# Editing a nanobody against a DivIVA domain-containing protein

The target is a DivIVA domain-containing protein from Streptosporangiaceae.

Target sequence, possibly a single domain: MRDRHLVDDVNEPASRYAFDVVMRGYDRHLVHDLLQRVEKTLTGTANELERITPDAIRMAKLKVAFRGYHRSQVDAALLDCVRRLEKA

Starting nanobody, numbered sequentially along the chain: QVQLQESGGGLVQPGGSLRLSCAASGSTSSIIRMGWYRQDPGKGRELVALIYDFGEIKYAGSVKGRFTISRDNAKNTVYLEMSSLKPEDTAVYYCNAVSVDDDGRKYSFWGQGTQVTVSS

In silico complex, binder last:
């Protein structure tokens, strides 16, 4: 049975994106942090440390973990994040 | 659990250079970012430079063009190359690391600090 990794705070809204956990996928903690920064940037709640740009996402080199998020699913989500940030 | 060991501080003349090092040990695979902060007596800690595991770098405006942060992933060590040092750069410099646990909670870890003094 595939594991689905949930967002880390049970009191937060459900994540816009969901990913399968697979062998040799992207590091789940890095993906989660990056997506959280995108959402904070879009809602205007990011501080200077948290703010992220489309170029930072395009240049990100996410490490691969033994168990991580499905790479093509994450890549699609990150492309969507870039488009959302550019429309903002 | 992450332990941070800073080194490289000291006394230097204005215009001089120093290189700070911060070696991380313990549960280093969960670290998502590392950086340097500095603190004047009686003030809060101020961000100097930050490096994310995926490669993004941020600098305080006051140090852009003079300081360079870098990371040696094999050694879990972050460096701060400081050049064109000014008296106002005098401070205790602290290494910081942020990790994420299995529950997705973030934790901040600090080194003991290293003194940088820029004095004529």

Nothing here is measured: all structures and effects on binding are computed predictions.

## Trial 1: Tyr52Phe

Tyr52, in the nanobody's CDR2 loop, has no assignable contacts because the starting design cannot be placed reliably on the target. With phenylalanine, the modelled interface improves, and this becomes the working design. Phe52 rests against target Arg37, which suggests that the site suits a ring without the polar hydroxyl.

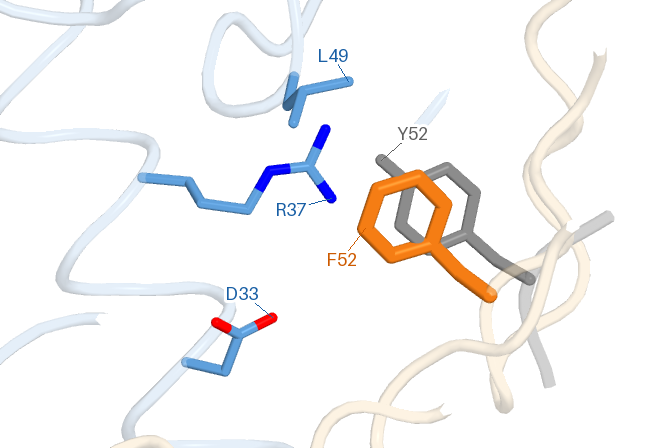
Tyr52Phe near target Asp33, Arg37 and Leu49, with the old side chain gray, the new one orange and target residues blue. Dashes in these pictures mark polar contacts in a single prediction; only those that persist from model to model count as bonds in the text.

## Trial 2: Phe52Tyr + Glu56Ile + Asp101Glu

Phe52 meets target Arg37, while Glu56 forms a salt bridge with that arginine and touches target Ala56. In CDR3, Asp101 grazes target His29. The modelled interface deteriorates sharply, leaving no dependable pose. Restoring the hydroxyl and removing the bridging charge are both plausible causes.

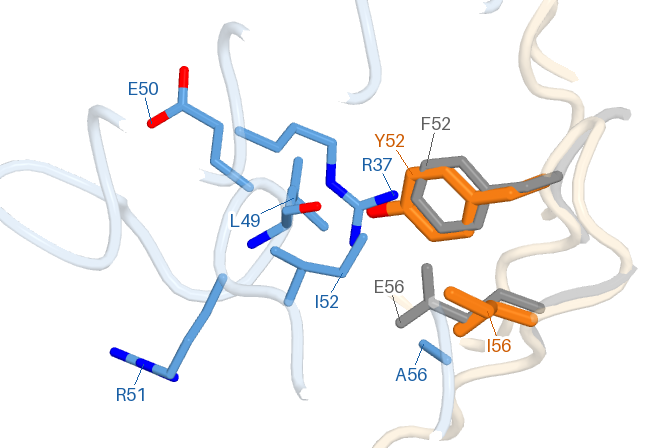
Phe52Tyr + Glu56Ile laid onto the earlier pose, near target Arg37, Leu49 and Ala56.

## Trial 3: Ser30Gly + Ile31Val + Asp53Trp

In CDR1, Ser30 and Ile31 brush target His29 and Leu30, respectively. In CDR2, Asp53 lies against target Leu30 and pairs with target Lys63. The modelled interface deteriorates greatly, and the binder's placement becomes uncertain. Tryptophan may be too bulky here, though its effect is not isolated.

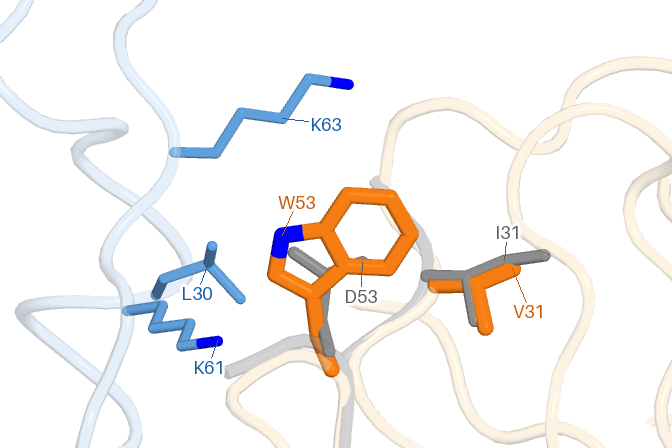
Asp53Trp + Ile31Val with target Leu30, Lys61 and Lys63.

## Trial 4: Arg33Ile + Asp101Ser

Arg33 in CDR1 only just reaches target Leu49, as Asp101 does target His29. Replacing both makes the modelled interface deteriorate. No trustworthy pose remains, a result that such faint contacts do not explain.

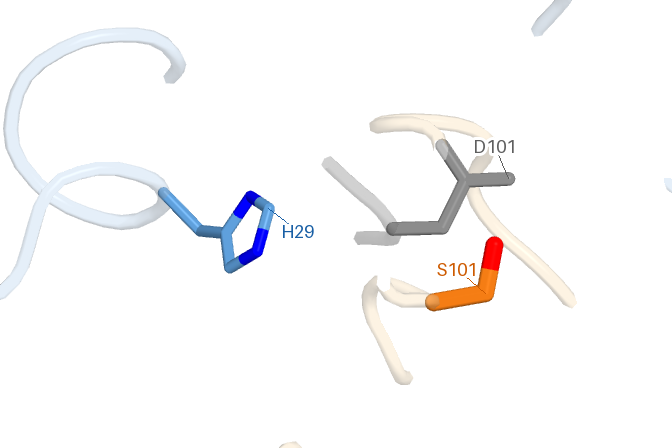
Asp101Ser beside target His29.

## Trial 5: Asp101Tyr + Lys106Leu + Tyr107Thr

All three sit in CDR3. Asp101 skims target His29, and Tyr107 leans on target Arg4 and Leu6. Lys106 makes backbone hydrogen bonds with target Val7 and Asp8 and a salt bridge with target Asp33. The modelled interface deteriorates, with no clear placement. Leucine cannot keep the salt bridge, which may be part of the cost.

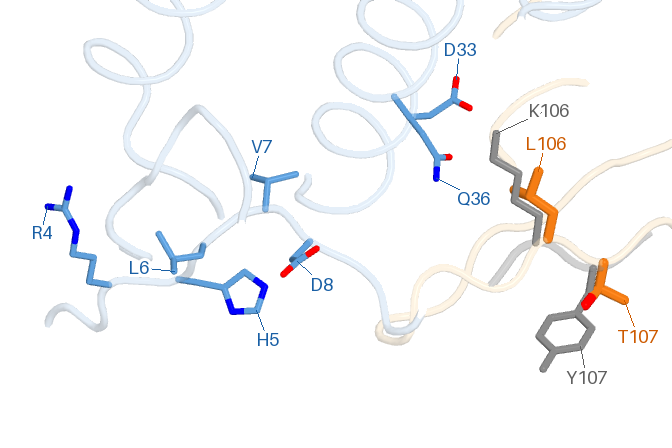
Lys106Leu + Tyr107Thr among target Arg4, Leu6, Val7, Asp8 and Asp33.

## Trial 6: Phe54Gly

Phe54 in CDR2 contacts target Ala60, and its backbone hydrogen-bonds to that of target Lys61. Without the ring, the modelled interface deteriorates. Gly54 keeps the hydrogen bond, so lost packing or a more flexible loop is the likely reason.

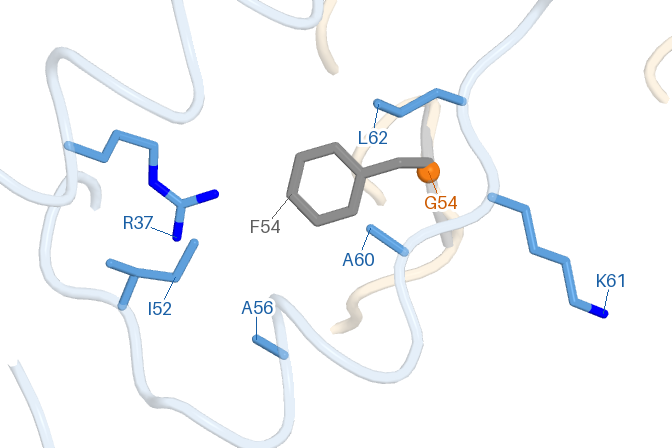
Phe54Gly near target Ile52, Ala60 and Lys61.

## Trial 7: Phe54Arg + Lys106Asn

Phe54 sits by target Ala60 and Lys61, while Lys106 engages target Val7, Asp8 and Asp33. Here the modelled interface deteriorates severely and the pose is unresolved. A charge in place of a nonpolar ring could hurt, as could losing the salt bridge.

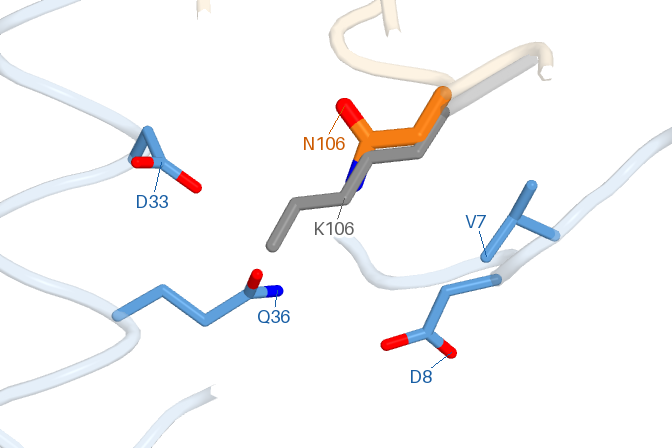
Lys106Asn laid onto the earlier pose, with target Val7, Asp8, Asp33 and Gln36.

## Trial 8: Asp53Gly + Tyr107Arg

Asp53 touches target Leu30 and forms a salt bridge with target Lys63; Tyr107 lies on target Arg4 and Leu6. The modelled interface improves, and both replacements enter the working design.

Gly53 merely grazes target Leu30 and Lys61, and Arg107 has no lasting partner. The gains appear elsewhere: binder Ile32 now packs against target His29, and binder Phe54 against target Ile52. Glycine may let its neighbours settle closer, but neither replacement can be credited alone.

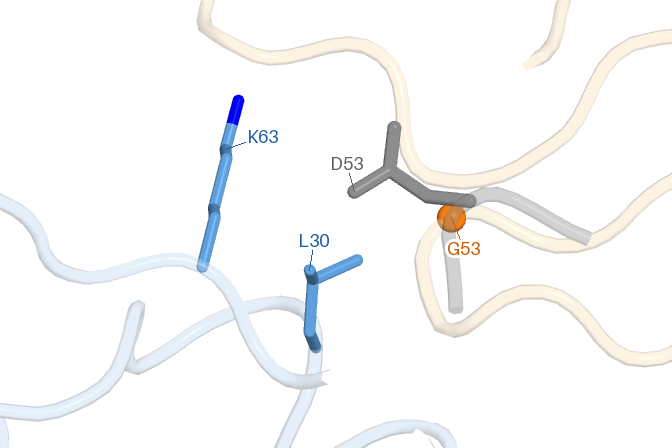
Asp53Gly with target Leu30 and Lys63.

## Trial 9: Phe52Trp

Phe52 rests on target Arg37. With a larger ring the modelled interface improves, so Trp52 is carried forward. It contacts the same arginine, perhaps offering a broader aromatic face to the positive charge.

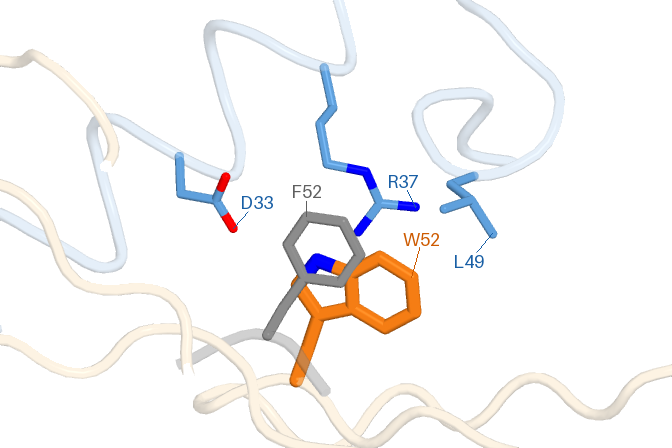
Phe52Trp beside target Asp33, Arg37 and Leu49.

## Trial 10: Phe54Gly + Lys106Leu + Arg107Tyr

Phe54 now nestles among target Leu34, Ile52 and Ala60. Lys106 pairs with target Asp33 and hydrogen-bonds to target Gln36, while Arg107 has no regular contact. The modelled interface deteriorates steeply, without a reliable pose. Giving up nonpolar packing and a salt bridge together is probably too costly.

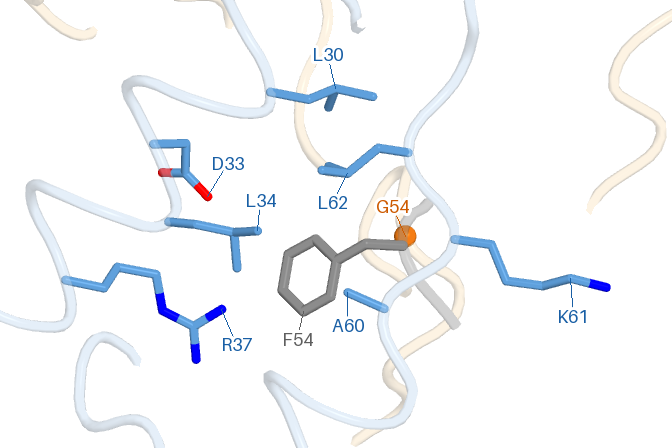
Phe54Gly near target Leu34, Ala60 and Lys61.

## Trial 11: Gly53Met + Asp103Gly

Gly53 lightly touches target Leu30 and Lys61, and Asp103 in CDR3 has no consistent partner. The modelled interface deteriorates markedly, and its geometry is uncertain. As in trial 3, bulk at binder position 53 may cause crowding, although Gly103 could also loosen CDR3.

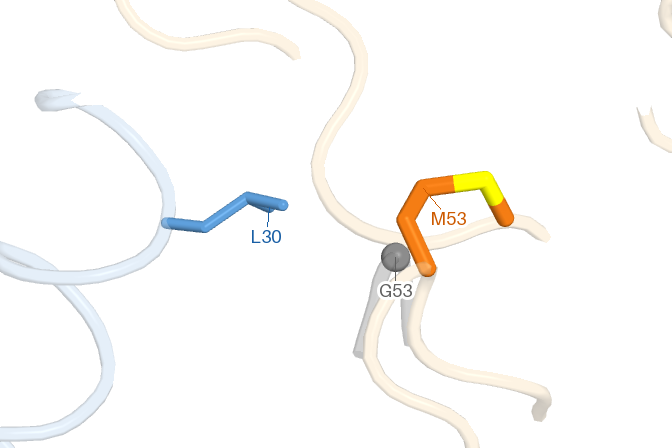
Gly53Met next to target Leu30.

## Trial 12: Trp52Glu + Phe54Gln + Val100His

Trp52 covers target Arg37, Phe54 meets the nonpolar patch around target Leu34, and Val100 in CDR3 contacts target His29. With all three made polar, the modelled interface deteriorates heavily and no firm pose emerges. Lost packing probably outweighs any attraction between glutamate and the arginine.

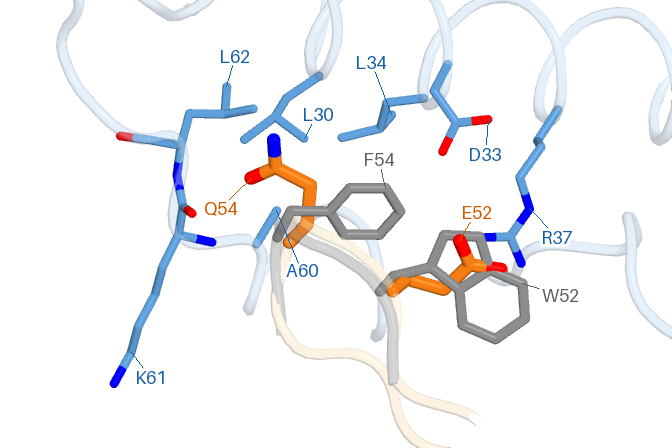
Phe54Gln + Trp52Glu laid onto the earlier pose, near target Leu34, Arg37 and Ala60.

## Trial 13: Phe54Gly

This repeats trial 6 in a design where Phe54 reaches target Leu34 and Ile52 as well as Ala60. Again the modelled interface deteriorates. Gly54 retains only the backbone bond to target Lys61, suggesting that the ring contributes in this setting too.

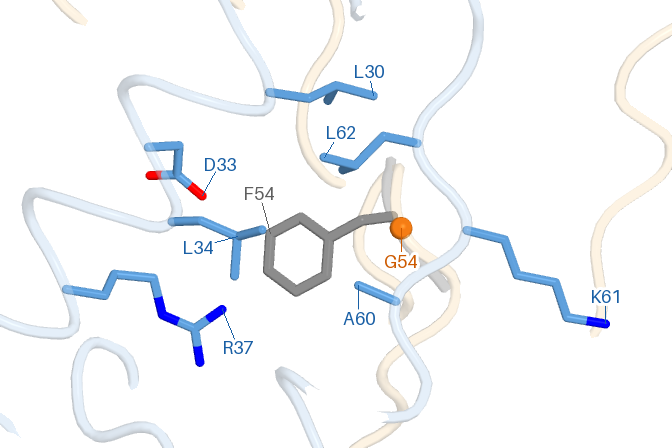
Phe54Gly with target Leu30, Leu34, Ala60 and Lys61.

## Trial 14: Lys58Glu

Lys58 in CDR2 sits near the like charge of target Arg37 and hydrogen-bonds to the backbone of target Glu48, Leu49 and Arg51. When its charge is reversed, the modelled interface deteriorates drastically, leaving no credible placement. Glutamate cannot donate hydrogen bonds to backbone carbonyls, and these apparently matter more than the nearby repulsion.

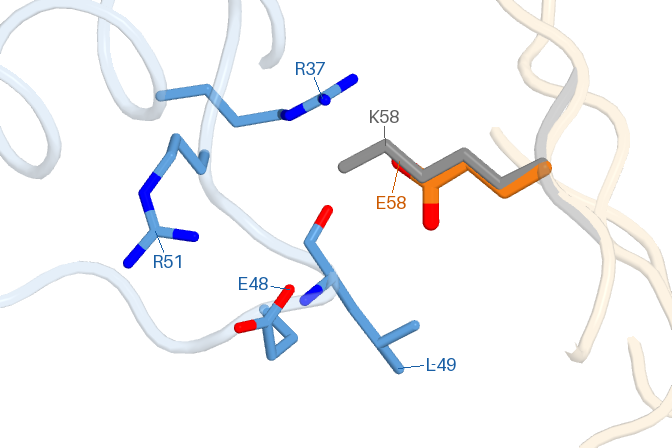
Lys58Glu laid onto the earlier pose, with target Arg37, Glu48, Leu49 and Arg51.

## Trial 15: Leu50Glu + Phe54Ser + Arg105Lys

Leu50 in CDR2 contacts target Leu49, Phe54 covers the target's nonpolar patch, and Arg105 in CDR3 has no persistent contact. The modelled interface deteriorates sharply, and the pose is in doubt. Making two hydrophobic contacts polar seems a likelier cause than the conservative Arg105Lys.

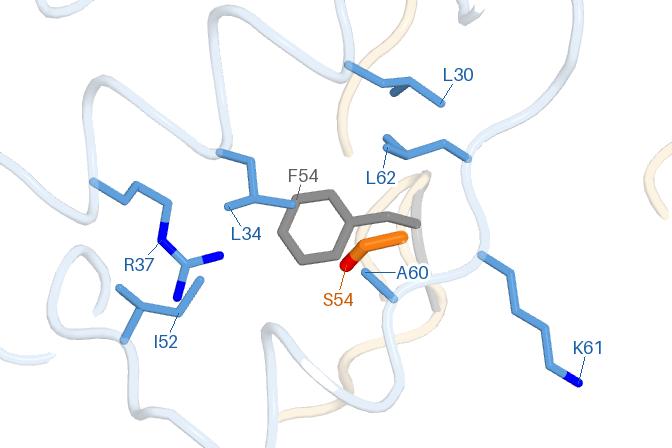
Phe54Ser laid onto the earlier pose, near target Leu34, Ile52 and Ala60.

## Trial 16: Glu56Asp + Val100Pro + Arg105Phe

Glu56 bridges to target Arg37, Val100 leans on target His29, and Arg105 lacks a steady partner. The modelled interface deteriorates greatly, with no settled arrangement. Aspartate may be too short for the bridge, or proline may distort CDR3.

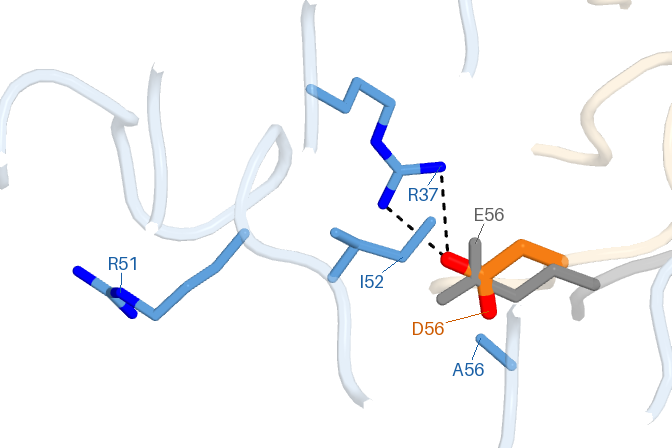
Glu56Asp with target Arg37, Arg51, Ile52 and Ala56.

## Trial 17: Ser29Asp + Trp52Phe + Phe54Gly

Ser29 in CDR1 brushes target Asp27 and His29, Trp52 rests on target Arg37, and Phe54 contacts target Leu34, Ile52 and Ala60. The modelled interface improves, and the working design takes all three replacements.

Asp29 hydrogen-bonds through its backbone to target Lys63, Phe52 stays on target Arg37, and Gly54 keeps its bond to target Lys61. Individually, Phe52 fares worse than tryptophan and Gly54 worse than phenylalanine. Asp29 may compensate, or the three may work together; the contacts do not settle it.

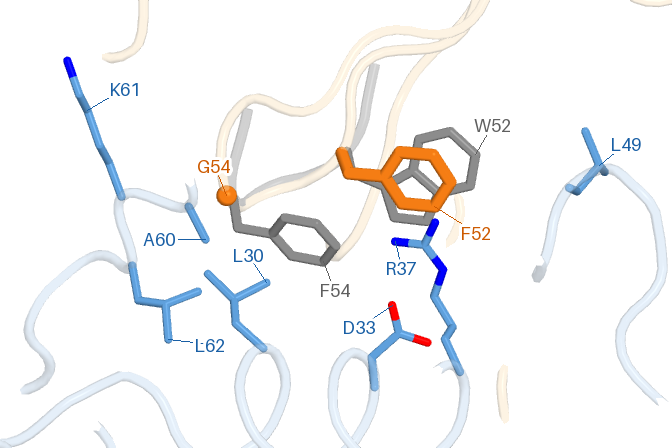
Phe54Gly + Trp52Phe near target Arg37, Leu49, Ala60 and Lys61.

## What this target wants from a binder

The best design comes from trial 17 and carries Ser29Asp + Tyr52Phe + Asp53Gly + Phe54Gly + Tyr107Arg. Its modelled interface improves greatly on the start and is predicted with confidence.

Final sequence: QVQLQESGGGLVQPGGSLRLSCAASGSTDSIIRMGWYRQDPGKGRELVALIFGGGEIKYAGSVKGRFTISRDNAKNTVYLEMSSLKPEDTAVYYCNAVSVDDDGRKRSFWGQGTQVTVSS

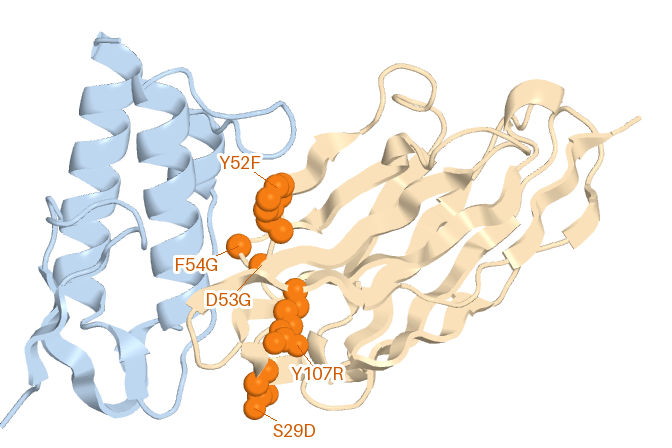
The final complex, with the target pale blue, the binder pale orange and side chains that differ from the start as orange spheres.

The predictions favor an interface centred on the binder's CDR2. Single replacements support phenylalanine or tryptophan at position 52, against target Arg37, and lysine at 58, bonding to the target's loop backbone. Combined replacements more tentatively support hydrophobic Leu50 on target Leu49, a tiny residue at 53, and acidic Glu56 paired with target Arg37. Binder position 54 supplies a backbone bond to target Lys61; its ring helps in two designs but is dispensable in the best.

Around this core, the favored binder puts nonpolar Ile32 and Val100 on the target helix at His29, pairs Lys106 with target Asp33, and reaches target Lys63 through the backbone of Asp29.

The predictions argue against tyrosine at binder position 52 and charge reversal at 58. Less certainly, they disfavor bulk at 53, polar replacements at 50 and 54, and giving up the salt bridges at 56 and 106.